# Side-chain swaps in a minibinder against a Card1 endonuclease domain-containing protein

The target was a Card1 endonuclease domain-containing protein from *Cohaesibacter*.

Target sequence, possibly a single domain: MAQKKTLAELIAKSGAWLDEGRSGTLREAKRNRPASTLLASHFRAFERIKKRLFKGSLSISDLDPVEACIVEALQGCDLVLQTEEGILRAHTPQARRFITGGWLEEVACLAALEAGADEVRYGQSVRWRIDGYEGENEIDVIARFDQRLAFYSCKAFGAGYQRSNDRRRKKLMEALHEADNLADHFGSQNSFVGLILTTDLYDNYNRKPKYEALFGKARALNVQLITLDDMKWGRLIKAMALAKE

Starting binder sequence: GLALLQEILALGIALFNALDDMPEKEVRKEFKKIIRMLLEWFNSNGNKKKYPDKYREFKKIRKEVMNDDYDADERDVMLMKVIIIVGELIKAQ

Here is the predicted structure of the unmutated complex.
Amino acid sequence: MAQKKTLAELIAKSGAWLDEGRSGTLREAKRNRPASTLLASHFRAFERIKKRLFKGSLSISDLDPVEACIVEALQGCDLVLQTEEGILRAHTPQARRFITGGWLEEVACLAALEAGADEVRYGQSVRWRIDGYEGENEIDVIARFDQRLAFYSCKAFGAGYQRSNDRRRKKLMEALHEADNLADHFGSQNSFVGLILTTDLYDNYNRKPKYEALFGKARALNVQLITLDDMKWGRLIKAMALAKE
Amino acid sequence: GLALLQEILALGIALFNALDDMPEKEVRKEFKKIIRMLLEWFNSNGNKKKYPDKYREFKKIRKEVMNDDYDADERDVMLMKVIIIVGELIKAQ
């Protein structure tokens, strides 16, 4: 019988090892799932209220229906409190870390599980030693699909994309190269690499990419782009499941 | 000490709440001040060794802040992260 290797054992083939005490916890991600899935599917609405939730300056009377649903889910996960005056705030350091980006790693981790991953880690510190040099990385999501590793880099950039915004275009391309480096460092030729971006990079009306050079480069690097258009739960699961192909 | 962390937190929150009301040049100056104060805290009492994950996260932010290498959206994210880091450090004392 063929002996199956764990995620940790597959990482070890690259000369690295998981720092087991320094990762996100699956229990916390599951607890927050009602909120993280709504943030993913309605990211533009969340973006409109995020800073005021952080400041503690968002009034419940100012919410549109979608924003109200997001707040209700956040309250149900104990990530937002409401004062007697109806002011909403992300009241703990944990809640603040969630709304500033932690939610994306959590929802991606959950989607990988639903896609059939046998093991997943998120926010995982990994140590390595190569030729006498030592270092450390944090990997946003690592999944094991049977005996294949999948690495997903998560960037909760702003939803808006304009072709004229050179800084945003540069940041997107840098994120792509960062994701590509994960397989080079921790994986193998058979590893899957995904880049999860909350930016609106697909033109649904014309059915084509908004940033063609980014998509072209991703194909050349064998990195799967997963963008704002893919953030609805069912579509996110399908995108994560590409690692099985 | 703890008093320094509490002062850094207060300054960070005050800056974040005032972002829309301050000239960008003054914002950048105040942000650098907060960063220098937090570095001083990390450089004291073995705190880099005690909190290596938070120090690593802080170093990435410090690099961009000290070089003015950010736009307004990136500024807001980095300042929120500093406030979170300091709050977590205070809780850990």
């Amino acid at each position: 019988m063929a002996q199956k290797k764990t995620l940790a054992e597959l990482i070890a083939k690259s000369g690295a090892w998981l720092d087991e005490g320094r990762s996100g916890t699956l229990r916390e991600a599951k607890r927050n799932r009602p909120a993280s899935t709504l943030l993913a599917s309605h990211f533009r609405a969340f973006e409109r209220i995020k800073k005021r939730l952080f400041k503690g300056s968002l009034s419940i009377s100012d919410l549109d229906p979608v924003e109200a649903c997001i707040v209700e889910a956040l309250q149900g996960c104990d990530l937002v409190l409401q004062t007697e005056e109806g002011i909403l705030r992300a009241h703990t350091p944990q809640a603040r870390r969630f709304i500033t980006g932690g939610w994306l790693e959590e929802v991606a981790c959950l989607a990988a599980l639903e896609a059939g991953a046998d093991e997943v880690r998120y926010g995982q510190s990994v140590r390595w030693r190569i030729d006498g040099y030592e270092g450390e990385n944090e990997i946003d999501v690592i999944a094991r699909f049977d005996q294949r590793l999948a690495f997903y880099s998560c960037k909760a950039f702003g939803a808006g994309y304009q072709r004229s915004n050179d800084r945003r275009r540069k940041k997107l391309m840098e994120a792509l190269h960062e994701a590509d480096n994960l397989a080079d460092h921790f994986g193998s030729q058979n590893s899957f690499v995904g880049l999860i971006l909350t930016t609106d990079l697909y033109d649904n009306y014309n059915r084509k990419p908004k940033y063609e050079a980014l998509f072209g480069k991703a194909r050349a690097l064998n990195v799967q782009l997963i963008t704002l258009d893919d953030m609805k739960w069912g579509r996110l699961i399908k995108a994560m499941a590409l690692a099985k192909e | 000490g703890l008093a320094l962390l509490q002062e850094i937190l207060a300054l960070g929150i005050a800056l974040f709440n005032a972002l829309d009301d301050m000239p960008e040049k003054e914002v950048r100056k105040e942000f650098k001040k907060i960063i220098r104060m937090l570095l001083e805290w990390f450089n004291s009492n073995g705190n880099k060794k005690k909190y290596p994950d938070k120090y690593r996260e802080f170093k990435k932010i410090r690099k961009e802040v000290m070089n003015d290498d950010y736009d307004a959206d990136e500024r807001d994210v980095m300042l929120m992260k500093v406030i979170i880091i300091v709050g977590e450090l205070i809780k850990a004392q």

All structures were predicted, and every statement about binding was computed from their interfaces rather than measured.

## The binder's helix 3 and adjoining loop

The first step, D69E, lengthened a binder loop residue that held target R167 through a salt bridge and a backbone hydrogen bond. Computed binding was essentially unchanged, and the starting sequence remained the working design. E69 kept only the hydrogen bond, suggesting that this salt bridge mattered little.

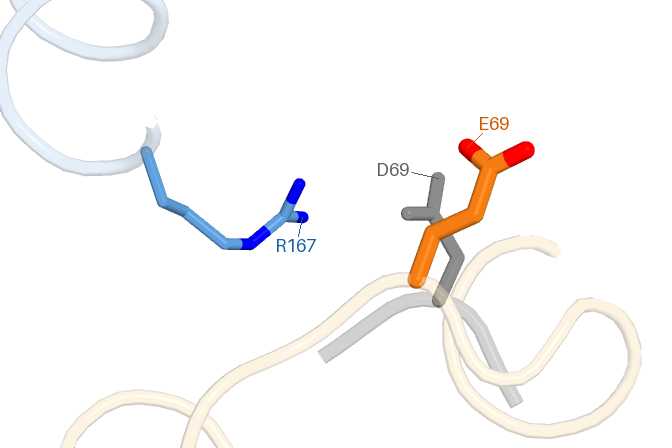
D69E beside target R167, with the old side chain in gray, the new one in orange and the target residue in blue. Each close-up shows one of several predicted models, with close polar atoms joined by dashes; the discussion ignores those that don't recur across predictions.

D53S removed a helix 3 carboxylate that formed a salt bridge with target R22 but also lay near the negatively charged target E136. Predicted binding again stayed level, and the swap was not kept. S53 only grazed target E136 and E138, while binder R56 gained a hydrogen bond to the E136 backbone. The lost attraction and the relieved repulsion may have cancelled out.

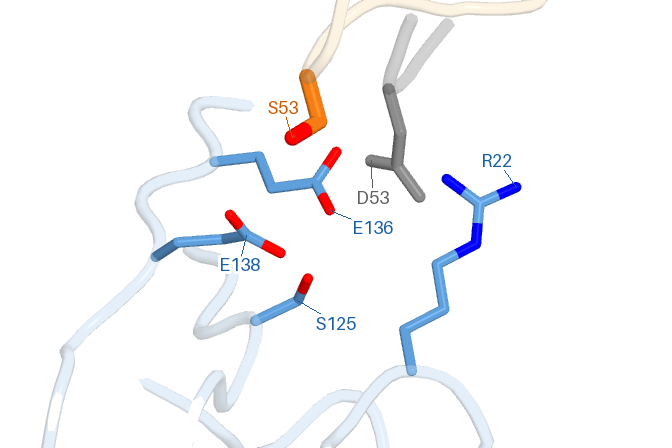
D53S with target R22, S125, E136 and E138.

## Helix 4 and the loop leading into it

M80R placed a charge in helix 4, where methionine had rested against target F54 and T100. Computed binding fell sharply, so M80 stayed. The variant could not be placed reliably on the target, plausibly because burying a charge beside a phenyl ring is costly.

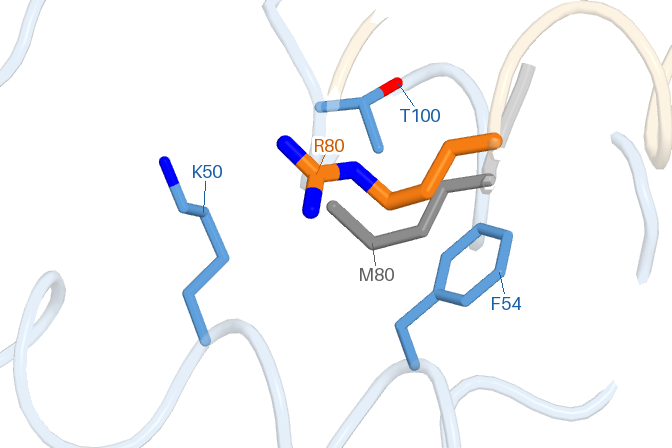
M80R with target K50, F54 and T100.

Farther along helix 4, K91Q replaced a lysine that had no consistent contact with the target. The variant was a far better predicted binder and became the working design. Q91 lay against target P93 and hydrogen-bonded to target Q94. Elsewhere, binder E74 gained packing against target R167, and binder R56 lost its packing against target E136. The shorter, neutral amide, able to both donate and accept hydrogen bonds, probably anchored this end of the helix.

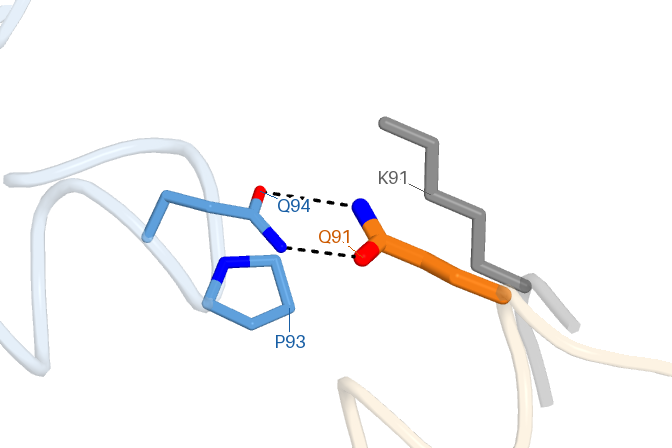
K91Q with target P93 and Q94.

In the loop, D71V exchanged an aspartate that leaned on target R167 for a branched, nonpolar residue. Computed binding went down, and the swap was dropped. V71 still touched R167, but binder E74 lost its salt bridge and packing there. The backbone hydrogen bond to R167 moved from binder D69 to D68, and the positive charge of binder R28 came near that arginine. Aspartate may have helped arrange the acidic loop around it.

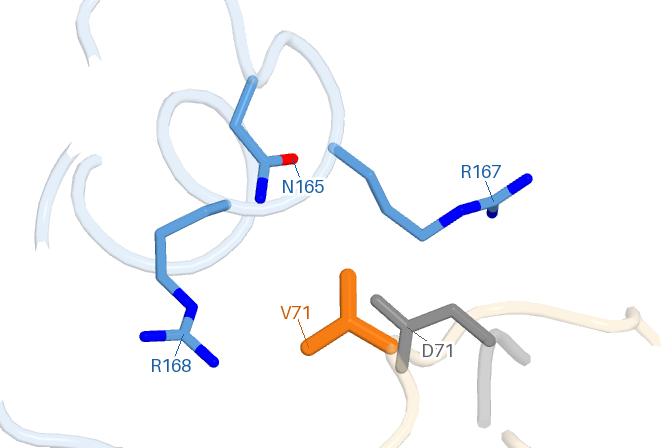
D71V with target N165, R167 and R168.

D71W+I84Y put aromatic rings both at that R167 contact and at a helix 4 position nestled among target F54, R96, R97 and T100. The pair was expected to be a much weaker binder and was discarded. No dependable bound arrangement emerged. Crowding was a possible cause, but the effects of the two swaps could not be separated.

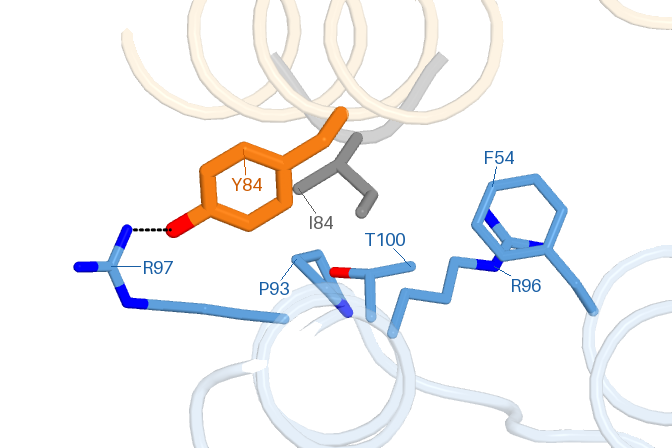
I84Y, from D71W+I84Y, with target F54, P93, R96, R97 and T100.

## The surface around target F54 and P93

I84Q put a polar amide in place of the isoleucine that touched target F54, R96, R97 and T100. This gave a far poorer predicted binder, leaving the working design unchanged. Q84 lay against R97 and hydrogen-bonded to its backbone and to T100, and binder R56 gained a hydrogen bond to target S125. These bonds apparently could not replace the lost nonpolar packing against F54 and R96.

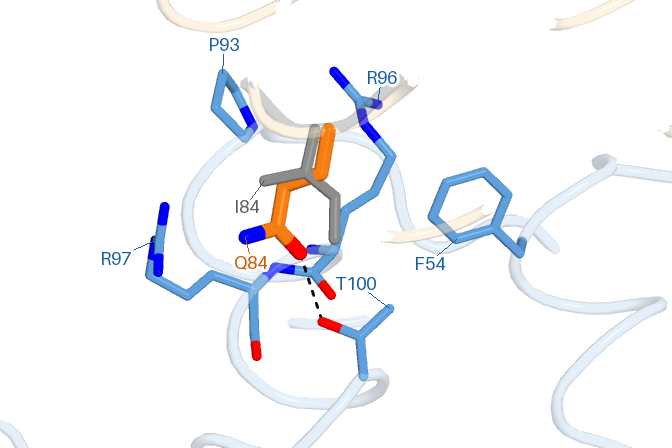
I84Q among target F54, P93, R96, R97 and T100.

M80I kept the residue facing target F54 and T100 hydrophobic but changed its shape. Computed binding dropped steeply, and methionine was retained. The modelled complex was too uncertain for contacts to be read. Hydrophobicity alone seemed insufficient, perhaps because the site required methionine's reach and flexibility.

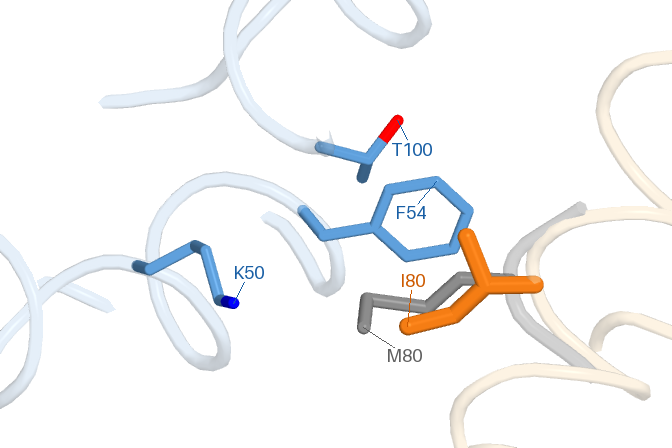
M80I with target K50, F54 and T100.

G87V added a side chain where a helix 4 glycine only brushed target P93. The result was expected to be a much weaker binder and was set aside. V87 made no more of the P93 contact, while binder I84, Q91 and E74 lost, respectively, packing with target T100, the hydrogen bond to target Q94 and packing with target R167. Binder R75 also approached the positive target K51. The added bulk may have nudged helix 4 out of position.

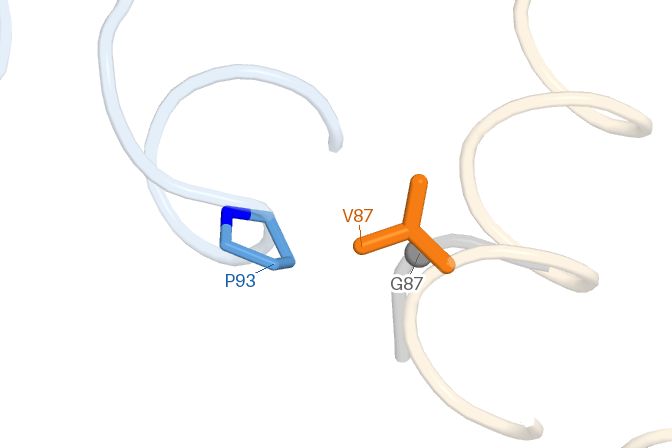
G87V opposite target P93.

L19A+Q91E shortened a helix 1 leucine with no regular target partner and charged the glutamine that met target P93 and Q94. Computed binding went far down, and neither swap was carried forward. E91 preserved both contacts and A19 made no lasting ones. Target K51 gained a salt bridge with binder D20 but also had binder R75 nearby, and binder E74 stopped packing against target R167. These shifts did not clearly explain the loss or tie it to either swap.

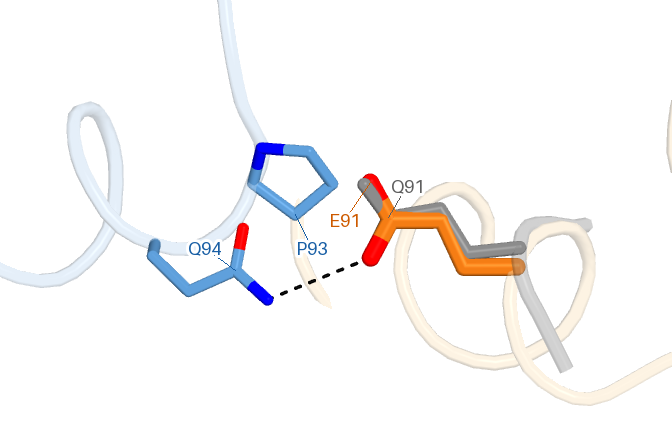
Q91E, from L19A+Q91E, with target P93 and Q94.

I84V trimmed one carbon from the side chain seated among target F54, R96, R97 and T100. This was a better predicted binder, so I84V joined K91Q in the working design. V84 kept its packing with F54, R96 and R97 but not T100. The contacts alone did not explain the gain, although a smaller nonpolar residue may have fitted with less strain.

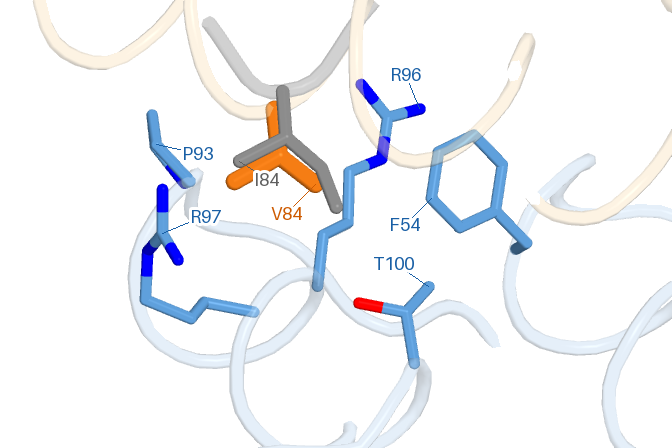
I84V among target F54, P93, R96, R97 and T100.

M80W introduced a large ring system where methionine now touched target K51 as well as F54 and T100. A large fall in computed binding ruled it out. As with arginine and isoleucine, no trustworthy placement was found, consistent with a site suited to a slender, uncharged chain.

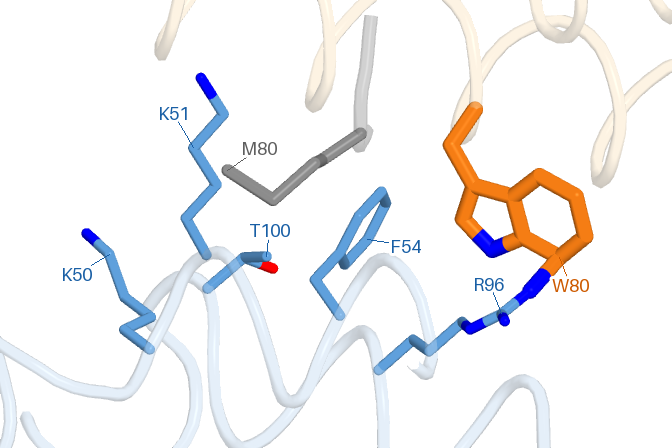
M80W with target K50, K51, F54, R96 and T100.

## The polar rim

E88V removed a helix 4 glutamate that lay along target R97 and formed a salt bridge with it. The variant was a much poorer predicted binder, and E88 stayed. V88 merely skimmed target P93. Among other shifts, binder D53 lost a hydrogen bond to target S125, and binder R56 its salt bridge to target E136. The pairing with R97 probably helped to orient the whole binder.

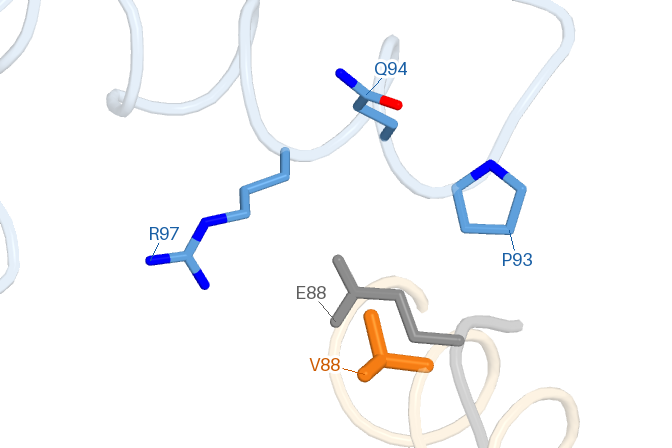
E88V with target P93, Q94 and R97.

Q91E, this time alone, converted the amide contacting target P93 and Q94 into a carboxylate. Computed binding declined, so glutamine was kept. E91 retained both the packing and the hydrogen bond, leaving the decline unexplained by contacts. Since lysine had also fared worse than glutamine, the position may prefer a neutral side chain.

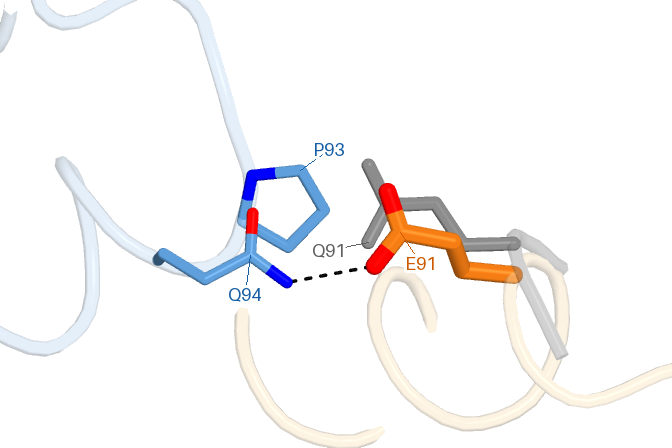
Q91E with target P93 and Q94.

I13E+D73E changed a helix 1 isoleucine that scarcely reached target R96 and a helix 4 aspartate with no stable target contact. Computed binding went up, and both swaps entered the working design. E13 formed a salt bridge with R96. E73 formed another with target R168 and hydrogen-bonded to the backbone of target G158, although it sat near the acidic target E47. Reaching these arginines likely helped, but neither swap was tested alone.

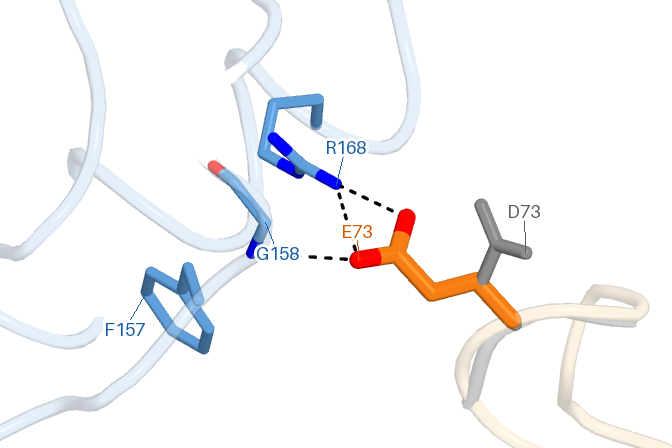
D73E, from I13E+D73E, with target F157, G158 and R168.

## The whole interface

The best design carried I13E+D73E+I84V+K91Q. It was expected to be a far stronger binder than the starting sequence, and its interface was predicted with confidence.

Final binder sequence: GLALLQEILALGEALFNALDDMPEKEVRKEFKKIIRMLLEWFNSNGNKKKYPDKYREFKKIRKEVMNDDYDAEERDVMLMKVIVIVGELIQAQ

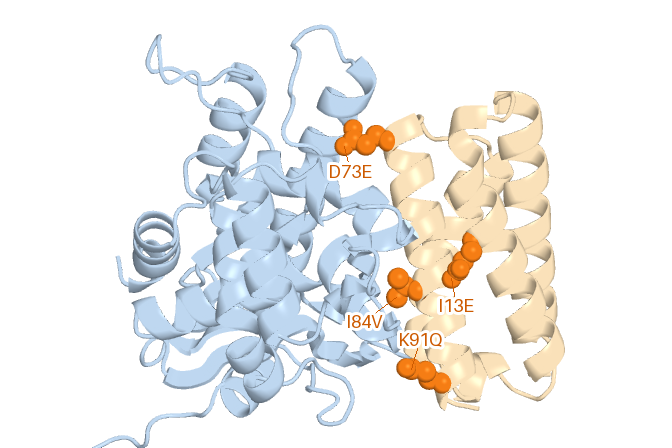
The final complex, with the target in pale blue, the binder in pale orange and side chains that differ from the start as orange spheres.

The predictions favored a closely fitted nonpolar center around target F54, formed by binder F16, M80, I83 and V84, although F16 and I83 were never varied. Methionine was preferred at position 80 and valine at 84, with glycine at 87 and a neutral glutamine at 91 facing target P93 and Q94.

Around this center, they favored acidic binder residues opposite the target's basic ones: E88 at R97, D71 at R167 and, as a pair, E13 and E73 at R96 and R168. Binder positions 53 and 69 each tolerated the one swap tried.

The binder changes to avoid, according to the predictions, were charge, branching or a bulky ring at 80, a polar amide at 84, added bulk at 87, a charge of either sign at 91, and valine in place of the acids at 71 and 88.